# Mutations at a nanobody's interface with Immunity protein 50

The binder covers a surface of Immunity protein 50 built mostly from strands. A hydrophobic patch of leucine, isoleucine and alanine lies among polar residues, several of them acidic, and loops complete the site. The binder is a 113-residue nanobody that uses both its framework and its three CDR loops.

Target sequence: MRITLTALHSDPSSALWVDFRCAFGEGRGQWLGAPPQVAQEHEVELSLEDEFRWQHNLWASAGPEPQMTRDKDGLHITGQLLQVDEDGGAALAIGASIILLSVQGCTRPLPGFISLLARQVSLQPLAL

Starting binder sequence: QVQLQESGGGLVQPGGSLRLSCAASGTTSPLKVLGWYRQAPGKERELVASISIDGYPFYAESVEGRFTISRDNVKNTLYLQMNSLKPEDTAMYYCRDFFSKSWGQGTQVTVSS

Modelled complex:
């Protein structure tokens, strides 16, 4: 996913958090790369470390517009859930971008449009 | 351990076509979500297209209508059909397996007159 960094934050644990803008809106996540600068563009893989469960923090959505917003509760994402493996490993598409997550108790037909609330977001910059 | 090998790159004129392949080895199961990335000189990698295990494709806006991603789950092979190629498509093209986080070594595509 292509992002533009809009702010950097350090917490007491020395973890680096970034605010970002993307084609689908805006977000915040933990930066797993070398320290970046505000206004830089990066290609990242976004991962959600939350444990997702239907009707708790992951829901069906009427579709189809990919969206990403953040608020005081966390990061809200609408996209298309493509598959969930036997171990709960899953992939969510937002546009062409793939987001990896863990989903428990999925009994719905896939692929399908979903919305979720994430609180444990990580950003891995793509370095060759 | 998943290993990915791209092929089918080359030099082509503007408006030409190429078909890239990515062969997977080191696994007995079909890979899950796969994708193509590209990297132009002096730029970061960018996502070109992705495809689910069931063959649902997704495209970056810059390539939609010109490129077609596909897969063969029996051969465990990923494809990219590139039509109407432009000089701005010049890049190293990489295969990605999202779940194993594996990359191929890349295949060069050069579009010049």
């Amino acid at each position: 996913m292509r992002i533009t960094l809009t702010a950097l934050h350090s917490d007491p644990s020395s973890a680096l958090w970034v605010d970002f803008r993307c084609a689908f809106g805006e977000g915040r996540g933990q930066w797993l790369g070398a320290p970046p600068q505000v206004a830089q563009e990066h290609e990242v893989e976004l991962s959600l470390e939350d444990e997702f469960r239907w009707q708790h923090n992951l829901w069906a959505s009427a579709g189809p517009e990919p969206q990403m917003t953040r608020d005081k509760d966390g990061l809200h994402i609408t996209g298309q859930l493509l598959q969930v493996d036997e171990d709960g490993g899953a992939a969510l598409a937002i546009g062409a971008s793939i987001i990896l997550l863990s989903v428990q108790g999925c009994t719905r037909p896939l692929p399908g449009f979903i919305s979720l609330l994430a609180r444990q977001v990580s950003l891995q910059p793509l370095a060759l | 351990q998943v290993q990915l090998q791209e092929s089918g790159g080359g030099l082509v004129q503007p408006g030409g076509s190429l078909r890239l392949s990515c062969a997977a080895s080191g696994t007995t199961s079909p890979l899950k979500v796969l994708g193509w990335y590209r990297q132009a000189p002096g730029k970061e990698r960018e996502l070109v297209a992705s495809i689910s295990i069931d063959g649902y494709p997704f495209y970056a806006e810059s390539v939609e209508g010109r490129f077609t991603i596909s897969r063969d789950n029996v051969k465990n092979t990923l494809y990219l059909q590139m039509n109407s190629l432009k000089p701005e498509d010049t890049a190293m093209y990489y295969c990605r397996d999202f779940f194993s986080k594996s990359w191929g070594q890349g295949t060069q595509v050069t579009v010049s007159s």

All structures, and all verdicts on binding, come from computation rather than measurement. Numbering is sequential along each chain and follows no antibody scheme. Target residues are labelled as such; all others are the binder's. Each mutant is compared with its parent, the best design so far.

## K32R+F98L

K32 in CDR1 forms a salt bridge with target D85, and F98 in CDR3 rests against target I98. The K32R+F98L variant is predicted to bind far less tightly than the parent and is dropped. No reliable bound structure emerges, so the new contacts are unknown. Arginine keeps the charge, making the lost aromatic ring a plausible, though unisolated, cause.

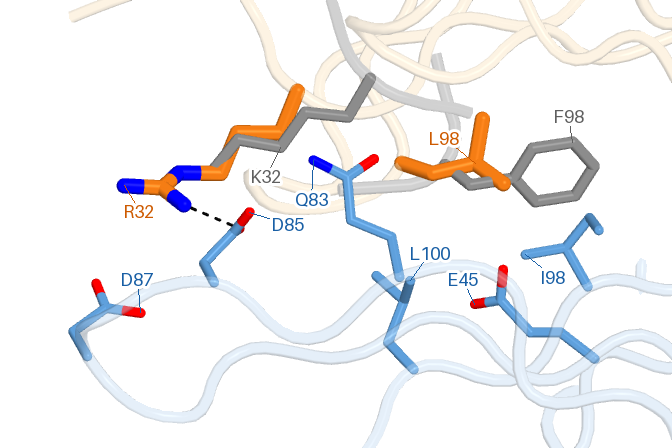
K32R+F98L near target E45, D85, I98 and L100, with old side chains gray, new ones orange and target residues blue. These views use one predicted model apiece and draw its polar contacts as dashes; some don't hold up in repeat predictions, and the text doesn't count them.

## K32S+R96I

K32 pairs with target D85, while R96 in CDR3 pairs with target E45. Under K32S+R96I, computed affinity falls steeply, and the parent stays. The mutant cannot be placed on the target with confidence. Removing two positive charges may weaken attraction to this acidic surface, but the mutations need not contribute equally.

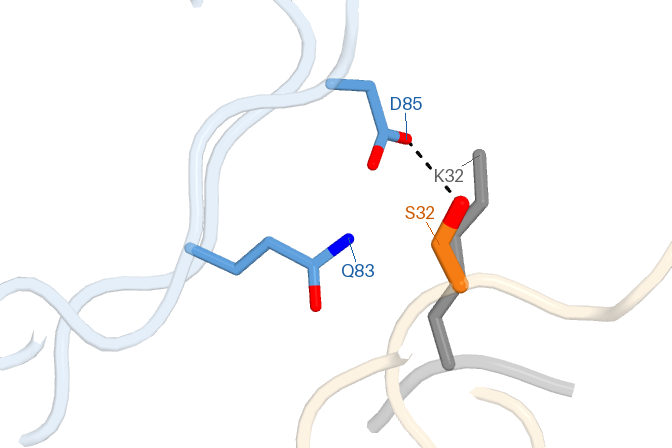
K32S beside target Q83 and D85.

## Y59M+F98V

Y59 in CDR2 only grazes target A96, whereas F98 lies against target I98. Following Y59M+F98V, the modelled complex shows severely impaired binding, and neither mutation is kept. The binding geometry is uncertain. Valine may be too short to replace the phenylalanine ring, although an effect of Y59M cannot be excluded.

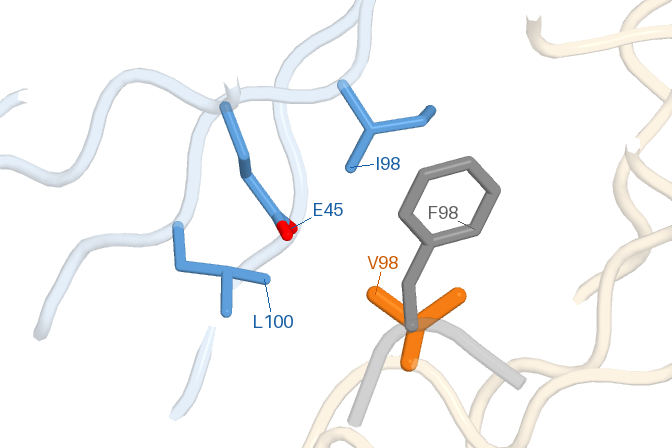
F98V with target E45, I98 and L100.

## F58Y+Y59F

F58 in CDR2 sits against target L82, A93 and A96, with Y59 at the margin. Carrying F58Y+Y59F, the binder is expected to bind much less readily, so the parent stands. No dependable complex is obtained. The pair effectively moves a hydroxyl from position 59 to 58, where it may be poorly accommodated among nonpolar side chains.

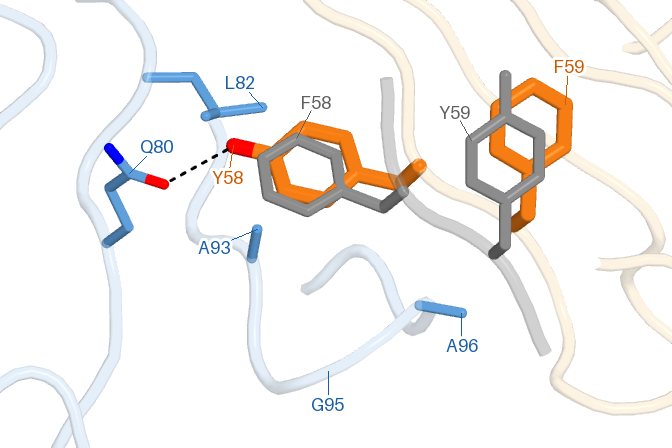
F58Y+Y59F near target L82, A93 and A96.

## S50K+F98R+F99R

S50 in CDR2 hydrogen-bonds to the backbone of target A96 and, like F98, touches target I98. F99 in CDR3 covers target G89, A90, A91 and L100. This triple mutant is predicted to bind far more weakly and is discarded. Its placement is unresolved, but burying three long, charged side chains against a largely hydrophobic patch is probably costly.

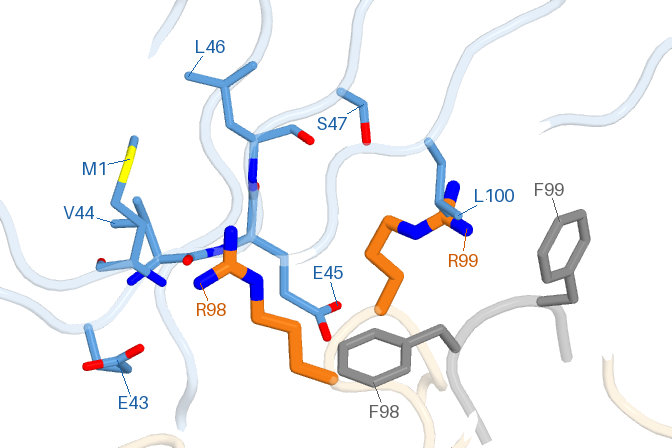
F98R+F99R laid onto the parent's pose, near target E43, E45, S47 and L100.

## S29K+Y56F+F58I

S29 in CDR1 has no lasting target contact. In CDR2, Y56 touches target P111, and F58 meets target L82, A93 and A96. Under S29K+Y56F+F58I, predicted affinity moves upward, and the mutant becomes the parent.

F56 now reaches target Q80 and L82 as well as P111, I58 retains target A93 and A96, and K29 finds no steady partner. Elsewhere, E44 gains a salt bridge to target R2, I53 a backbone hydrogen bond to target Q83, and V33 contact with target A91. L47 and S50 lose their interactions with target A96, as does S52 with target L82. A better-seated CDR2 may explain the gain, which cannot be assigned to one mutation.

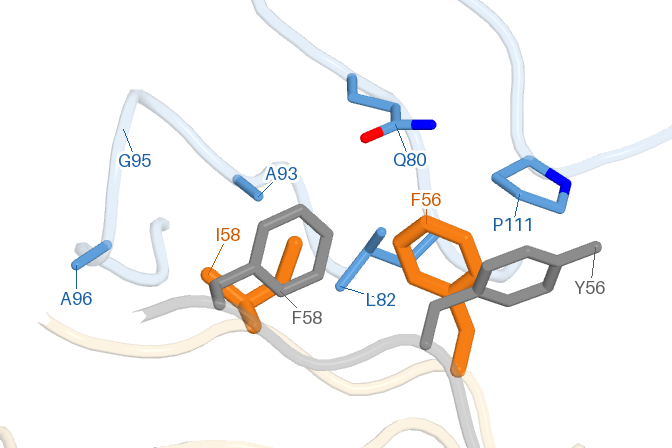
Y56F+F58I with target Q80, L82, A93, A96 and P111.

## V33L+S52T

V33 in CDR1 contacts target Q83 and A91, while S52 in CDR2 skims target L82 and Q83. Following V33L+S52T, the complex shows improved computed binding, and both mutations are carried forward. T52 settles against target L82 and Q83, and the K32 backbone gains a hydrogen bond to target Q83, although I53 loses its packing there. L33 makes only glancing contacts. Threonine's extra methyl may fill a small gap, but it is not tested alone.

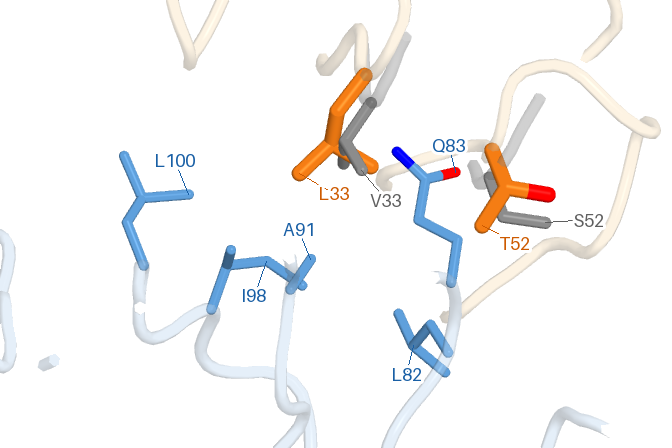
V33L+S52T near target L82, Q83, A91 and I98.

## L33I+R96Y

L33 brushes target Q83, A91, I98 and L100, and R96 forms a salt bridge with target E45. With L33I+R96Y, the binder is expected to bind less readily, and the parent is retained. I33 leans on target I98. Target E45 gains a hydrogen bond from Y96 and a salt bridge from K101 but loses its hydrogen bond from framework Y37. This rearranged network may be a poorer match for the carboxylate.

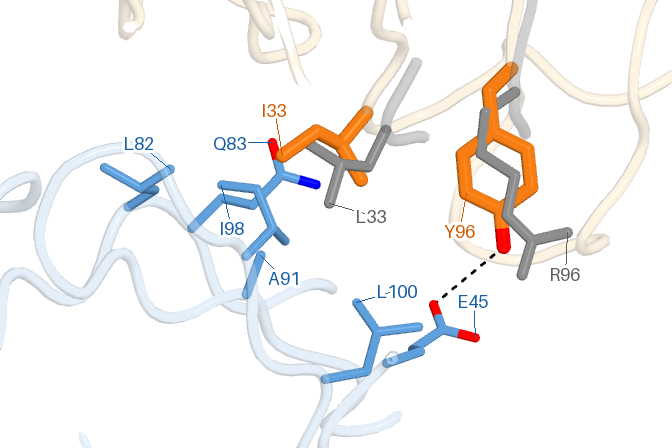
L33I+R96Y with target E45, Q83, A91 and I98.

## S50Q+F99L+K101F

S50 touches target I98, F99 covers target G89, A90 and L100, and K101 in CDR3 grazes target S47 and L100. The variant is predicted to bind much less tightly than the parent and is set aside. No trustworthy bound arrangement is found. Crowding at position 50 and loss of the flat ring at 99 are both possible causes.

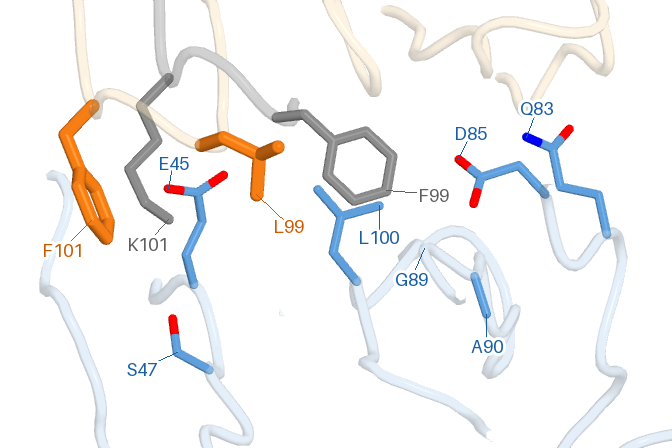
F99L+K101F near target S47, G89, A90 and L100.

## L31P+I58V

L31 in CDR1 makes no persistent target contact, while I58 in this parent meets target L82, A93 and A96. Under L31P+I58V, computed affinity scarcely moves, and the parent stays. P31 also lacks a steady partner. V58, one carbon smaller, loses target A93 but keeps the other two contacts, which appear sufficient.

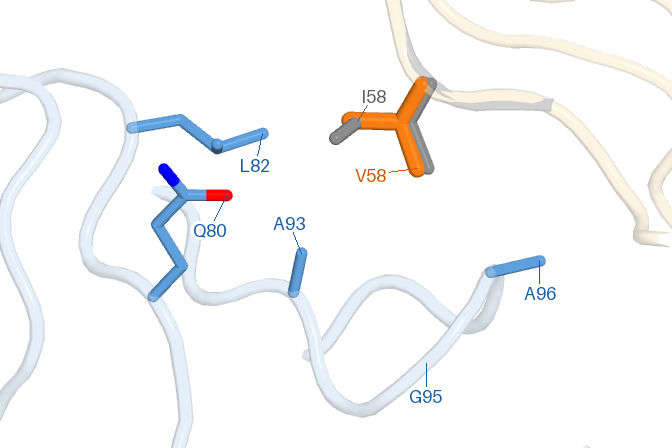
I58V beside target L82, A93 and A96.

## P30V+I58V

P30 in CDR1 has no stable target partner, and I58 again starts against target L82, A93 and A96. Following P30V+I58V, modelled binding is essentially unchanged, and neither mutation is adopted. V30 adds no lasting contact, V58 gives up target A93, and L33 picks up target A91. This stretch of CDR1 seems tolerant of substitution.

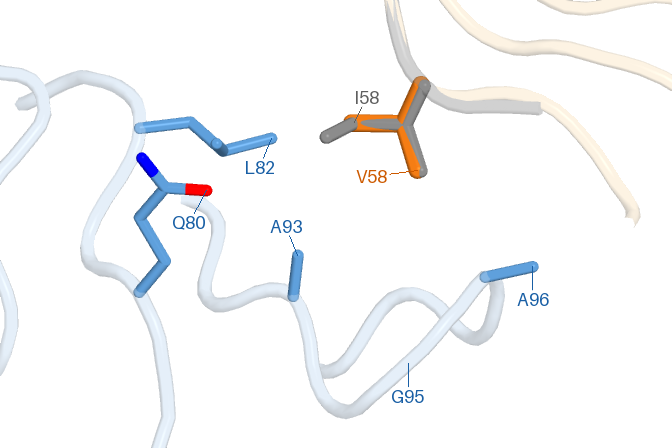
I58V with target Q80, L82, A93, G95 and A96.

## T52P+I58V

T52 lies against target L82 and Q83, near the contacts of I58 with target L82, A93 and A96. Bearing T52P+I58V, the binder is predicted to bind far less readily, and the mutant is dropped. P52 keeps only target Q83, and V58 again loses target A93. F56 also loses target L82, and K32 its backbone hydrogen bond to target Q83. Since I58V is tolerated in two other mutants, proline is the likely cause, perhaps because its constrained backbone distorts CDR2.

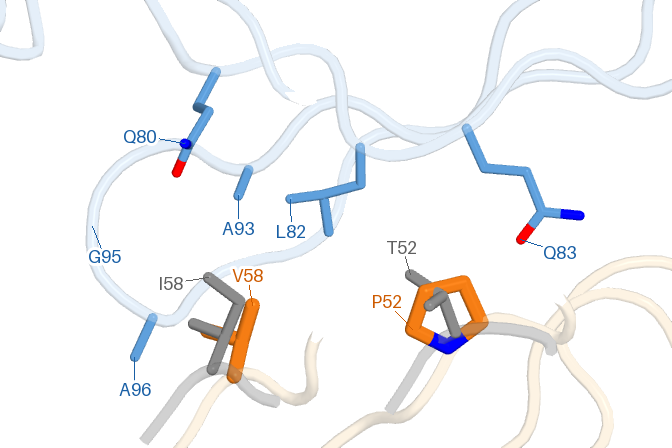
T52P+I58V near target L82, Q83, A93 and A96.

## F56L+R96K+F98W

F56 contacts target Q80, L82 and P111, R96 pairs with target E45, and F98 spans target E45, I98 and L100. This variant has weaker predicted binding than the parent and is not kept. L56 retains only target P111, K96 preserves the salt bridge, and W98 covers target I98 and L100. Y37 loses its hydrogen bond to target E45, and S50 its contact with target I98. The bulkier ring or shorter cation may unsettle these neighbours.

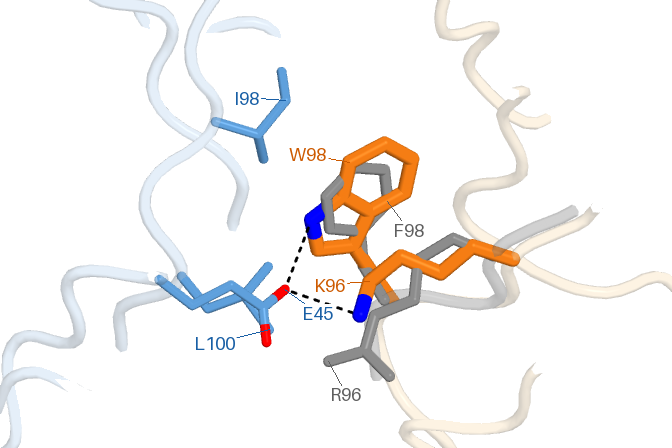
R96K+F98W with target E45, I98 and L100.

## Y59F+F98T

Y59 lightly touches target A96, and F98 rests on target E45, I98 and L100. Under Y59F+F98T, computed affinity drops sharply, leaving the parent in place. F59 remains marginal, and T98 reaches only target L100. Hydrogen bonds from Y37 to target E45 and from I53 to target Q83 disappear, along with S50's contact with target I98. Small, polar threonine probably underfills the site, though Y59F may also contribute.

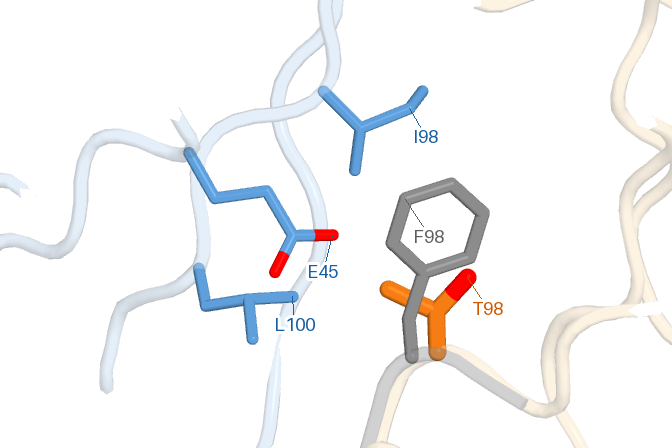
F98T beside target E45, I98 and L100.

## K32G+F56L

K32 forms salt bridges with target D85 and D87 and a backbone hydrogen bond with target Q83. F56 touches target Q80, L82 and P111. Following K32G+F56L, the complex shows improved predicted binding, and the mutant becomes the parent.

G32 only skims target Q83 and D85, and L56 keeps just target P111, so local contacts do not explain the gain. Elsewhere, K29 pairs with target E86, L33 settles on target I98, and E44 hydrogen-bonds to target H42, while T52 loses target Q83 and F99 loses target L100. Glycine may let CDR1 adopt a more favorable shape, but its effect is not isolated.

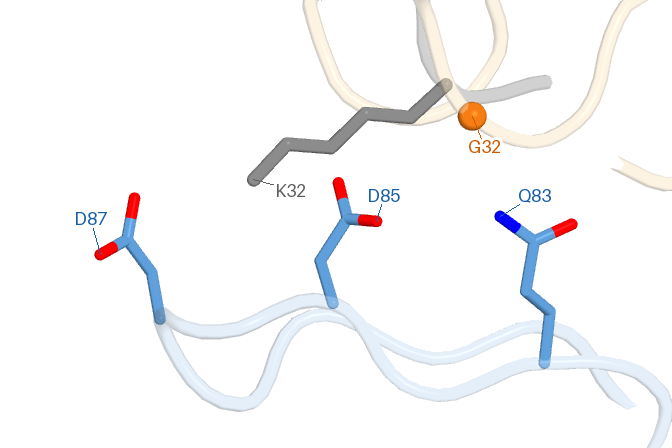
K32G near target Q83, D85 and D87.

## The resulting design and the target's preferences

The best design carries S29K+K32G+V33L+S52T+Y56L+F58I. It is predicted to bind far more tightly than the starting binder, with a confidently modelled interface.

Final binder sequence: QVQLQESGGGLVQPGGSLRLSCAASGTTKPLGLLGWYRQAPGKERELVASITIDGLPIYAESVEGRFTISRDNVKNTLYLQMNSLKPEDTAMYYCRDFFSKSWGQGTQVTVSS

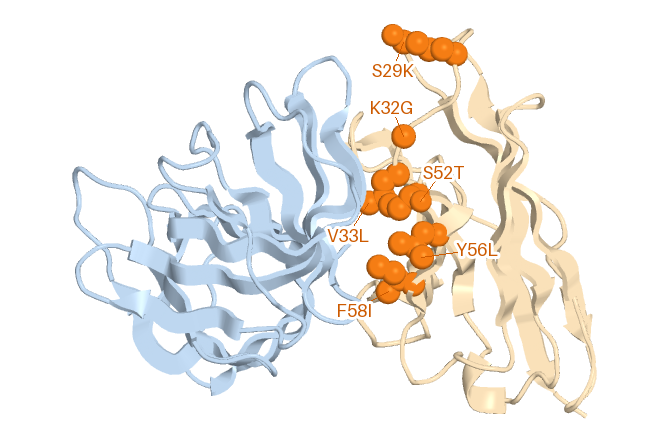
The whole final complex, with the target pale blue, the binder pale orange and side chains that differ from the start as orange spheres.

The predictions favor phenylalanines in CDR3, with F98 over target I98 and L100 and F99 over target G89, A90 and A91. Beside them, R96 and Y37 supply a positive charge and a hydrogen bond to target E45. Framework Y37 and Q39 also cover target L126 and L128, and E44 engages target H42 and E43, although these binder positions are never varied.

In CDR2, the favored set is small S50, T52 against target L82, the I53 backbone bonded to target Q83, a hydrophobic residue at 56 against target P111, and isoleucine or valine at 58. In CDR1, it combines flexible G32 with K29 near target E86 and L33 on target I98; a salt bridge from position 32 appears dispensable.

The predictions argue against proline at 52, long or charged side chains at 50, uncharged residues at 96, tyrosine at 58, and replacing F98, F99 or Y59. Every mutant combines mutations, so these position-by-position preferences remain inferences.